The surface this antibody covers is helical and rich in arginine, with hydrophobic side chains lying among the charges. It belongs to an Ig-like domain-containing protein from Streptomyces, possibly just one domain of it. Nobody has measured binding here; every structure and outcome is a computed prediction.

The target sequence is: MHDPASPSSSSEPADGVSPQAPADVVEEVMAWYSRAILAERRAPHSDPERLEHLLARRQECVRDRARLEEADAEETARITASYAARLKELEATGP

The starting antibody Fv, numbered sequentially along each chain, is: VH: EVQLVQSGAEVKKPGSSVKVSCKASGGTFSKYIISWVRQAPGQGLEWMGGIIPRYDIANYAQKFQGRVTITADESTSTAYMELSSLRSEDTAVYYCARGDPSAVSPGDYYDSWGQGTLVTVSS VL: NFMLTQPHSVSESPGKTVTISCTRSSGSIENDEVYWYQQRPGSAPTTVIYRDNKRPSGVPDRFSGSIDSSSNSASLTISGLKTEDEADYYCQSGDFSTDYGVFGGGTKLTVL

Backbone model:
Amino acid sequence: MHDPASPSSSSEPADGVSPQAPADVVEEVMAWYSRAILAERRAPHSDPERLEHLLARRQECVRDRARLEEADAEETARITASYAARLKELEATGP
Amino acid sequence: EVQLVQSGAEVKKPGSSVKVSCKASGGTFSKYIISWVRQAPGQGLEWMGGIIPRYDIANYAQKFQGRVTITADESTSTAYMELSSLRSEDTAVYYCARGDPSAVSPGDYYDSWGQGTLVTVSS
Amino acid sequence: NFMLTQPHSVSESPGKTVTISCTRSSGSIENDEVYWYQQRPGSAPTTVIYRDNKRPSGVPDRFSGSIDSSSNSASLTISGLKTEDEADYYCQSGDFSTDYGVFGGGTKLTVL
Repeated sequence: MHDPASPSSSSEPADGVSPQAPADVVEEVMAWYSRAILAERRAPHSDPERLEHLLARRQECVRDRARLEEADAEETARITASYAARLKELEATGP
Repeated sequence: EVQLVQSGAEVKKPGSSVKVSCKASGGTFSKYIISWVRQAPGQGLEWMGGIIPRYDIANYAQKFQGRVTITADESTSTAYMELSSLRSEDTAVYYCARGDPSAVSPGDYYDSWGQGTLVTVSS
Repeated sequence: NFMLTQPHSVSESPGKTVTISCTRSSGSIENDEVYWYQQRPGSAPTTVIYRDNKRPSGVPDRFSGSIDSSSNSASLTISGLKTEDEADYYCQSGDFSTDYGVFGGGTKLTVL
């Protein structure tokens, strides 16, 4: 029985291909904000200002992912690098 | 309380296109997600896509990518869904629904639904 | 992506309690919020539960929602069942990685 390839067509950096597909890294940051939003809503004393901030940041991800569909290579590289750095920063901090 | 009013029923021939309108009144339009959901006769609900009018950025379900176009006109508080290359299996009631922008996913949570627009595709 | 599985139909007598399940096929049910819609014949859907367990204004408190992480499912519970509750009920949840709204297949509730 042969294991399937990575479940995402955009997975990942182990084979010397670029570290992450552009849309995948944006979606990882978007997922981080989604988890933070859920955690904030489920907290006993949610902070409305933090929730509003998290929602706005997630909305930026939605826009940037849509931009990738029409971006040239330079803009794609810029967005991808920005989001990869953001993801590293967010994962170090935690929700 | 927002109300969503859709355009009237349409009868279309296979291969043609249909454009359904959804006008919002009684609430803010531009910051909300406006989604389109269809229901074939005797079937369940199927999400087609949605738009956030303020940003003019639409998302589409993969099944409809390339056939559906969702747009919005903030000046008239109206969203539109256009479905092209119609087939008989596109016969359905088409609903618009306003989503809370605080939803985790744009395809989630609708606080208002339009009345529905029957589109019949007959040869 | 994932699927949401609901029973095709349920039935119960007036005054009794019914529970409609919504089971997520992959990924945790807790990865997004669950919403429930009621659709009476010939009518547009209306929201009866949002954000797992909250009721919109005007929805009676006999409607409640819950999440069971151990069975990876959500439930809609209707107590004090009334004949007007006869309708189709749909659960919905999202996939925040792909932005899809996923509907369950729907459950026809018959009040006998």

At the outset, light-chain Glu33 forms a salt bridge with target Arg41, light-chain Asp52 with target Arg42, and light-chain Asp99 with target Arg58 and Arg65. The heavy-chain loop CDR-H3 makes backbone hydrogen bonds to target Arg41 and Arg58, while CDR-H2 rests against target Gln59 and Arg63.

Does heavy-chain S102R reduce affinity for the target? Yes, it is predicted to. Ser102, in CDR-H3, makes the backbone hydrogen bond to target Arg41, and with arginine in its place the antibody has no reliable pose. Another positive charge near target Arg41 and light-chain Arg51 may be too much, and the starting design stays.

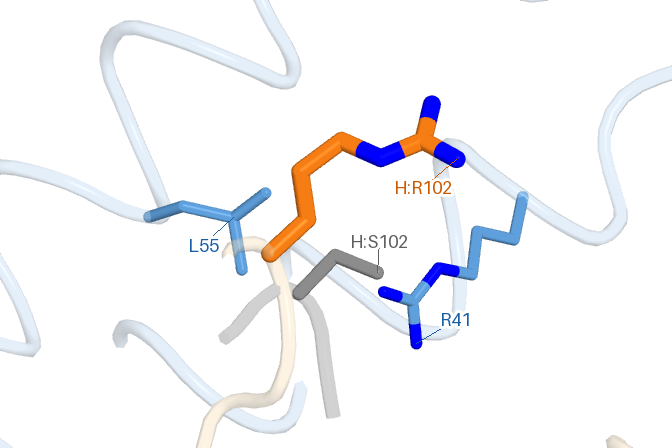
Heavy-chain S102R is overlaid on the earlier pose, with the old side chain gray, the new one orange, and target Arg41 and Leu55 blue. Each close-up shows one of several predicted models, with close polar atoms joined by dashes; the text follows the consensus of the predictions, so the two can differ.

Is binding diminished in the variant with heavy-chain N59I and light-chain S97N? No, predicted binding is about the same. Heavy-chain position 59 goes from no steady contact to grazing target Val62 and Arg65. Light-chain position 97, which brushed target Arg65, now also brushes Met30, Ala31 and Arg58. These faint contacts may offset the loss of heavy-chain Val104's hydrogen bond to target Arg58. Neither mutation is kept.

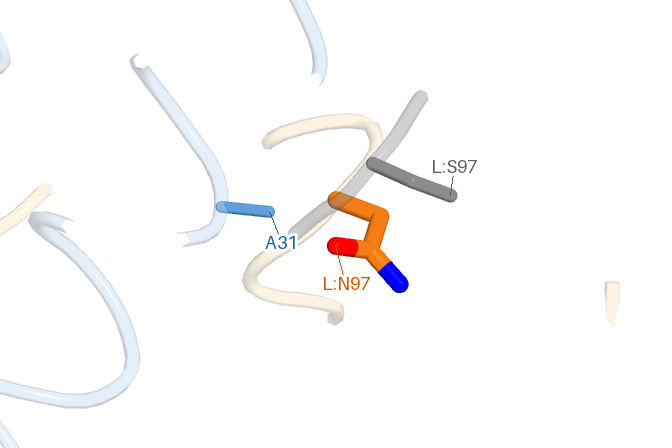
Light-chain S97N appears beside target Ala31.

How does heavy-chain P106Y compare with the best design so far? It probably underperforms. Pro106 has no steady target contact, yet the tyrosine variant cannot be placed with confidence. Contacts do not explain this, though proline's rigid backbone may help shape CDR-H3.

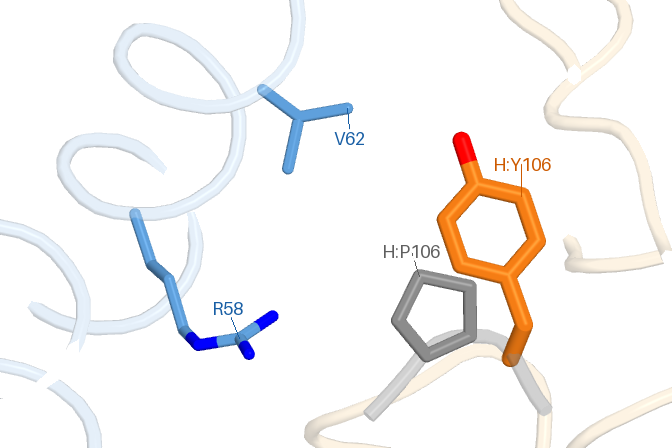
Heavy-chain P106Y is shown with target Arg58 and Val62.

Do heavy-chain S102H, S105Y and P106W together favour binding or disfavour it? They are predicted to disfavour it. Of the original residues, Ser102 bonds to target Arg41, Ser105 skims target Arg58, and Pro106 makes no lasting contact. With three bulky rings in the loop, no dependable pose emerges. Crowding is plausible, but no single mutation can be blamed.

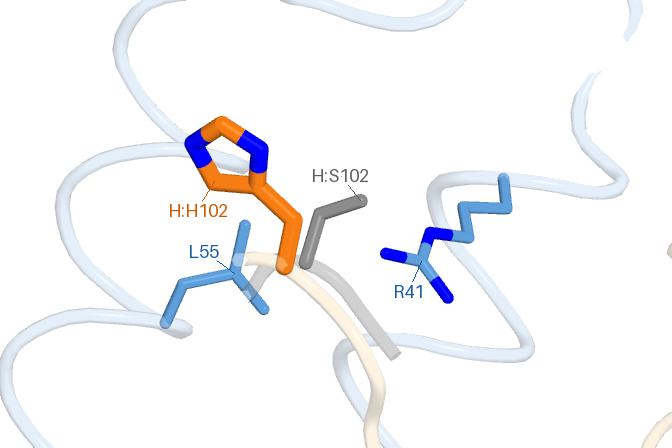
Heavy-chain S102H is drawn with target Arg41 and Leu55.

How would binding shift with heavy-chain A103S? It would probably not shift. This CDR-H3 position trades a glancing contact with target Arg41 for one with Gln59, and heavy-chain Ile57 gains packing against target Val62. The small hydroxyl seems tolerated without adding much, so alanine stays.

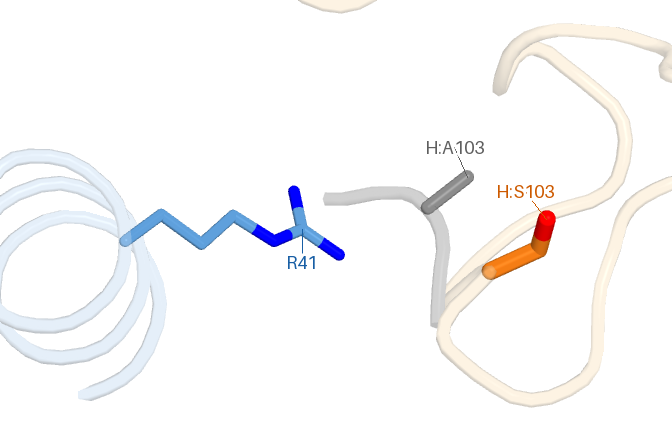
Heavy-chain A103S appears with target Arg41.

Is it true that light-chain F96Q would cost some binding? True, a loss is predicted. Phe96, in CDR-L3, lies against target Ser34 and makes a backbone hydrogen bond to Arg58. Glutamine offers the same backbone, yet the variant's placement is uncertain, which suggests that the aromatic ring itself helps seat the loop.

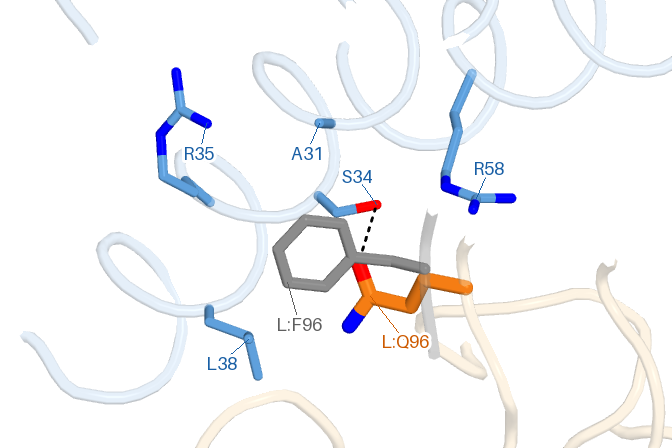
Light-chain F96Q is shown among target Ala31, Ser34, Arg35, Leu38 and Arg58.

Do heavy-chain S102R and light-chain R51Y together reduce affinity? No, modelled affinity stays about as it is. Heavy-chain Arg102 keeps the backbone bond to target Arg41 and reaches target Leu51, while heavy-chain Ile57 picks up target Val62. In light-chain CDR-L2, Tyr51 still lies against target Arg41, without the like charge. Since S102R alone fares worse, the tyrosine appears to compensate, perhaps by making room for a positive charge. The pair is not carried forward.

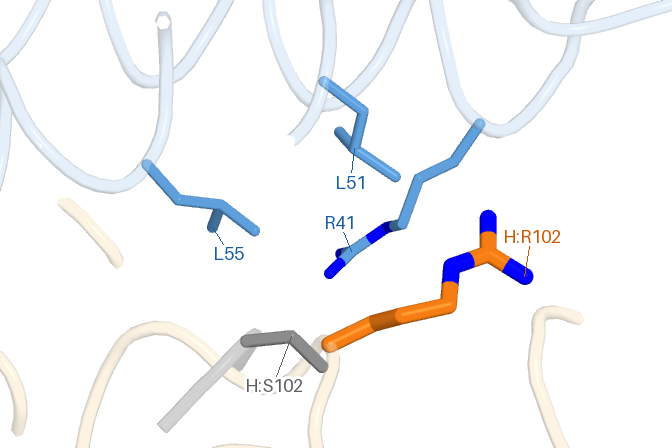
Heavy-chain S102R is drawn with target Arg41, Leu51 and Leu55.

Is binding diminished in the heavy-chain A103D variant? Yes, computed binding is diminished. Ala103 only brushes target Arg41, and although aspartate looks like a natural partner for arginine, no trustworthy pose results. A carboxylate here may have to shed water without reaching a good salt-bridge geometry.

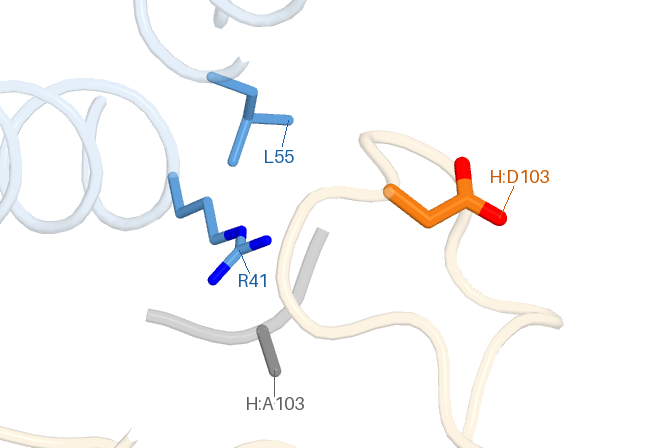
Heavy-chain A103D is overlaid on the earlier pose beside target Arg41 and Leu55.

How does a variant with heavy-chain S102E and V104A measure up to the best design so far? It probably matches it. Glu102 retains the backbone bond to target Arg41 and leans on Leu55, but forms no salt bridge. Position 104 exchanges packing on target Ile37 and a backbone bond to Arg58 for packing on Leu38 and a backbone bond to Ser34. It looks like an even trade, and the pair is set aside.

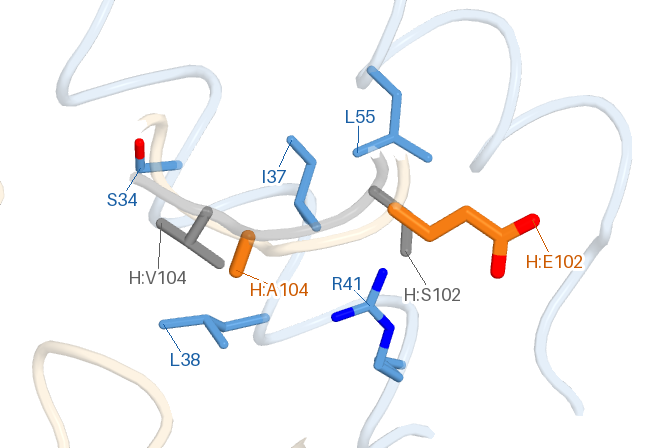
Heavy-chain V104A and S102E appear with target Ser34, Ile37, Leu38, Arg41 and Leu55.

Does light-chain R51K favour binding or disfavour it? In the prediction, it disfavours it. Arg51 presses against target Arg41 despite their shared charge, whereas the lysine variant has no convincing pose. Lysine keeps the charge but lacks the flat face of arginine or tyrosine, which may be what makes this contact worthwhile.

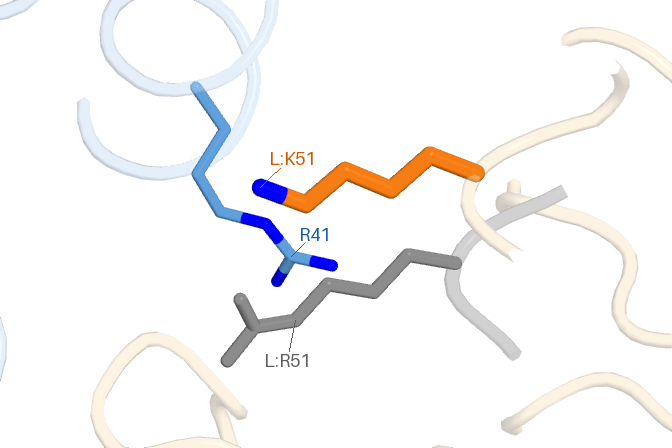
Light-chain R51K is shown with target Arg41.

What would happen to binding if the antibody took on light-chain D32Y? It would likely weaken. Asp32, in CDR-L1, only grazes target Leu38 and Arg42, but with tyrosine the complex becomes uncertain. The acid may attract this positive surface from a distance, or the ring may simply fit poorly.

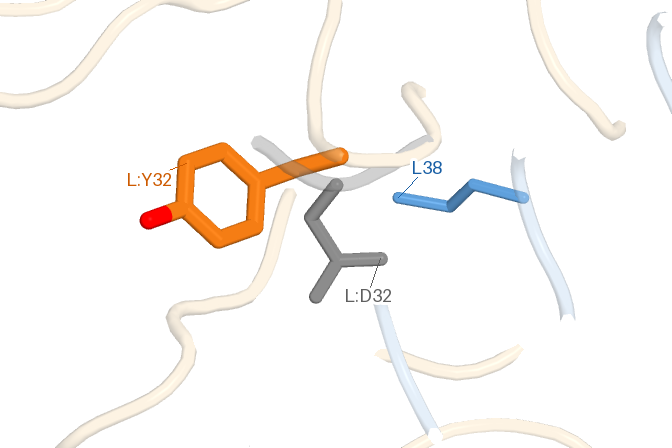
Light-chain D32Y is overlaid on the earlier pose next to target Leu38.

True or false: would heavy-chain R54I and V104A, with light-chain G101A, cost some binding? False; predicted binding improves, and this becomes the best design so far. Heavy-chain Ala104 gives up valine's packing on target Ile37 but keeps the backbone bond to Arg58. The other two positions make no steady contact before or after. Elsewhere, heavy-chain Asp108 gains a salt bridge to target Arg41 and heavy-chain Ile57 settles against target Val62, while light-chain Asp99 loses its bridge to target Arg65. Shedding an arginine may suit so positive a target, but the three mutations cannot be credited separately.

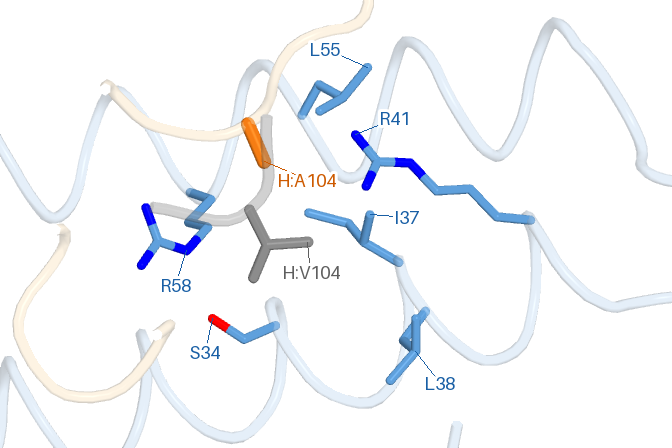
Heavy-chain V104A is drawn among target Ser34, Ile37, Leu38, Arg41, Leu55 and Arg58.

Does heavy-chain S102T, with light-chain R51I and D99P, reduce affinity? Yes, predicted affinity falls sharply. The original residues supply, respectively, the backbone bond to target Arg41, packing against that same arginine, and a salt bridge to target Arg58. The variant has no reliable placement. Proline removes the acid and may distort CDR-L3, and isoleucine offers no flat face, though the blame cannot be divided from this variant alone.

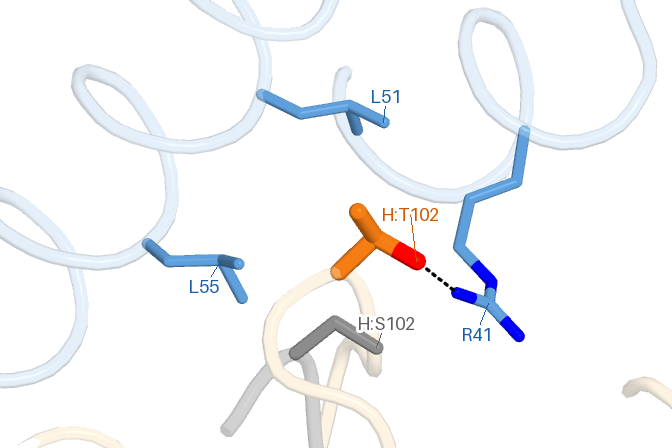
Heavy-chain S102T appears with target Arg41, Leu51 and Leu55.

Is binding diminished with heavy-chain Y55G plus light-chain Y35W and D52M? Yes, it is expected to be. Beforehand, heavy-chain Tyr55 rests on target Gln59 and Arg63, while light-chain Tyr35 and Asp52 lightly touch target Arg41 and Arg42, respectively. Afterwards the antibody sits differently, and none of the three holds a steady contact. Losing both a packing side chain and an acid may loosen the original arrangement.

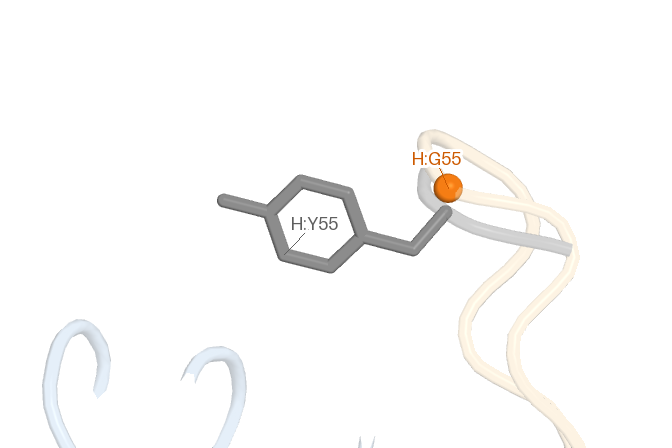
Heavy-chain Y55G is shown with the old binder overlaid on the new pose and no target residue near enough to draw.

Where do heavy-chain S102A and S105K, with light-chain R51K, stand against the best design so far? They probably underperform it by a wide margin. Heavy-chain Ala102 preserves the backbone bond to target Arg41, and heavy-chain Lys105 skims target Arg58 as serine did. Light-chain Lys51, however, loses the packing on target Arg41, and heavy-chain Ile57 loses a contact with target Ala66. Less packing and an extra positive charge could both contribute.

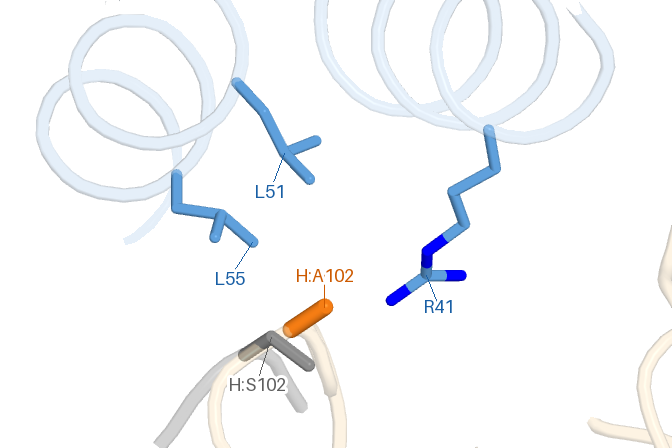
Heavy-chain S102A is drawn with target Arg41, Leu51 and Leu55.

Does pairing heavy-chain S102R with light-chain F96S favour binding or disfavour it? It is predicted to disfavour it strongly. Heavy-chain Ser102 bonds to target Arg41, and light-chain Phe96 by now lies against both target Ser34 and Arg58, still bonding to the latter. No credible pose survives their replacement. This fits the earlier single mutations, where adding this arginine and removing this ring each carry a cost.

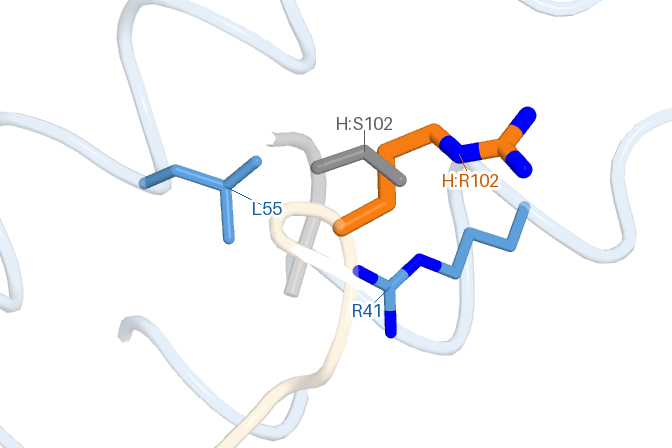
Heavy-chain S102R is shown beside target Arg41 and Leu55.

How would binding shift with heavy-chain P53I and Y55L? It would probably strengthen, and both mutations are carried forward. In CDR-H2, Tyr55 lies on target Gln59 and Arg63, whereas Leu55 meets target Gln59 and Val62, a natural hydrophobic partner. Position 53 has no steady contact either way, though replacing proline may let the loop adjust. Light-chain Asp99 regains its bridge to target Arg65, and heavy-chain Ile57 lets go of target Ala66. Either mutation, or both, could account for the gain.

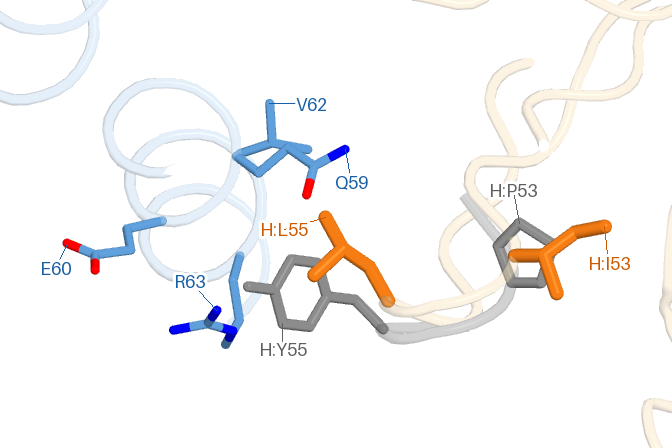
Heavy-chain Y55L and P53I appear with target Gln59, Glu60, Val62 and Arg63.

Is it true that heavy-chain S102T alone would cost some binding? False; it is predicted to gain binding, and it is kept. Threonine makes the same backbone bond to target Arg41 as serine, so the contacts do not explain the gain. Its extra methyl group may steady the loop. The earlier loss with light-chain R51I and D99P therefore more likely comes from those partners, although the background differs.

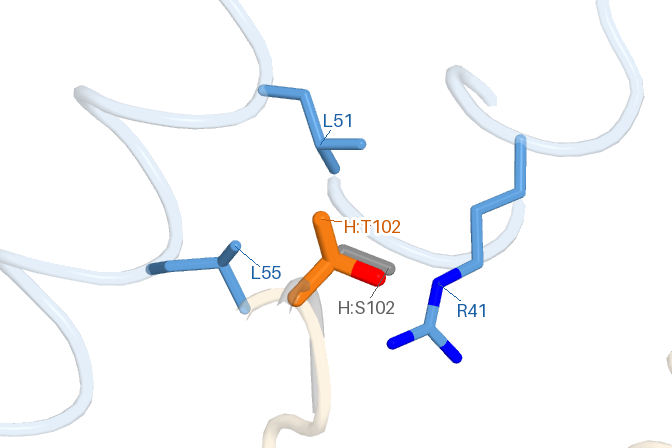
Heavy-chain S102T is shown with target Arg41, Leu51 and Leu55.

The best design overall carries heavy-chain P53I, R54I, Y55L, S102T and V104A, with light-chain G101A. It is predicted to bind far better than the starting design, with moderate confidence in the modelled interface.

Its sequence is: VH: EVQLVQSGAEVKKPGSSVKVSCKASGGTFSKYIISWVRQAPGQGLEWMGGIIIILDIANYAQKFQGRVTITADESTSTAYMELSSLRSEDTAVYYCARGDPTAASPGDYYDSWGQGTLVTVSS VL: NFMLTQPHSVSESPGKTVTISCTRSSGSIENDEVYWYQQRPGSAPTTVIYRDNKRPSGVPDRFSGSIDSSSNSASLTISGLKTEDEADYYCQSGDFSTDYAVFGGGTKLTVL

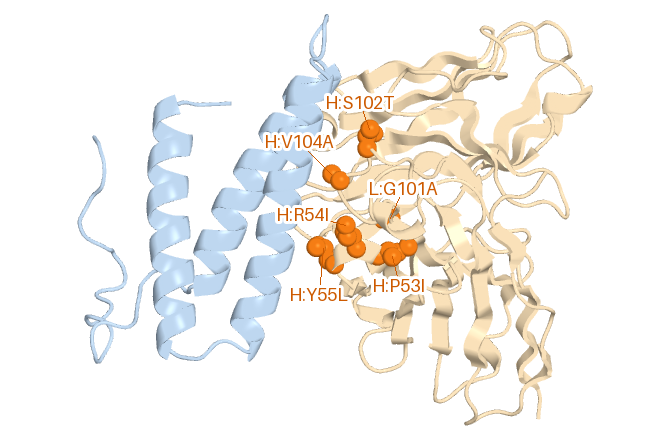
The whole final complex shows the target in pale blue, the binder in pale orange, and the side chains that differ from the start as orange spheres.

So what does this target want from a binder? The predictions favour well-placed acids opposite its arginines: light-chain Glu33 and heavy-chain Asp108 at target Arg41, light-chain Asp52 at target Arg42, and light-chain Asp99 at target Arg58. The same arginines take backbone hydrogen bonds from heavy-chain positions 102 and 104, where compact threonine and alanine serve well, and from light-chain Glu30 and Phe96. For packing, the predictions favour the ring of light-chain Phe96, a flat side chain such as arginine or tyrosine at light-chain 51, and aliphatic residues at heavy-chain 55 and 57 over target Val62, Arg63 and Ala66.

They argue against lysine at light-chain 51, against tyrosine at heavy-chain 106 or light-chain 32, and against uncompensated positive charge in CDR-H3. Even negative charge needs the proper position, since aspartate at heavy-chain 103 is predicted to weaken binding despite the target arginine beside it.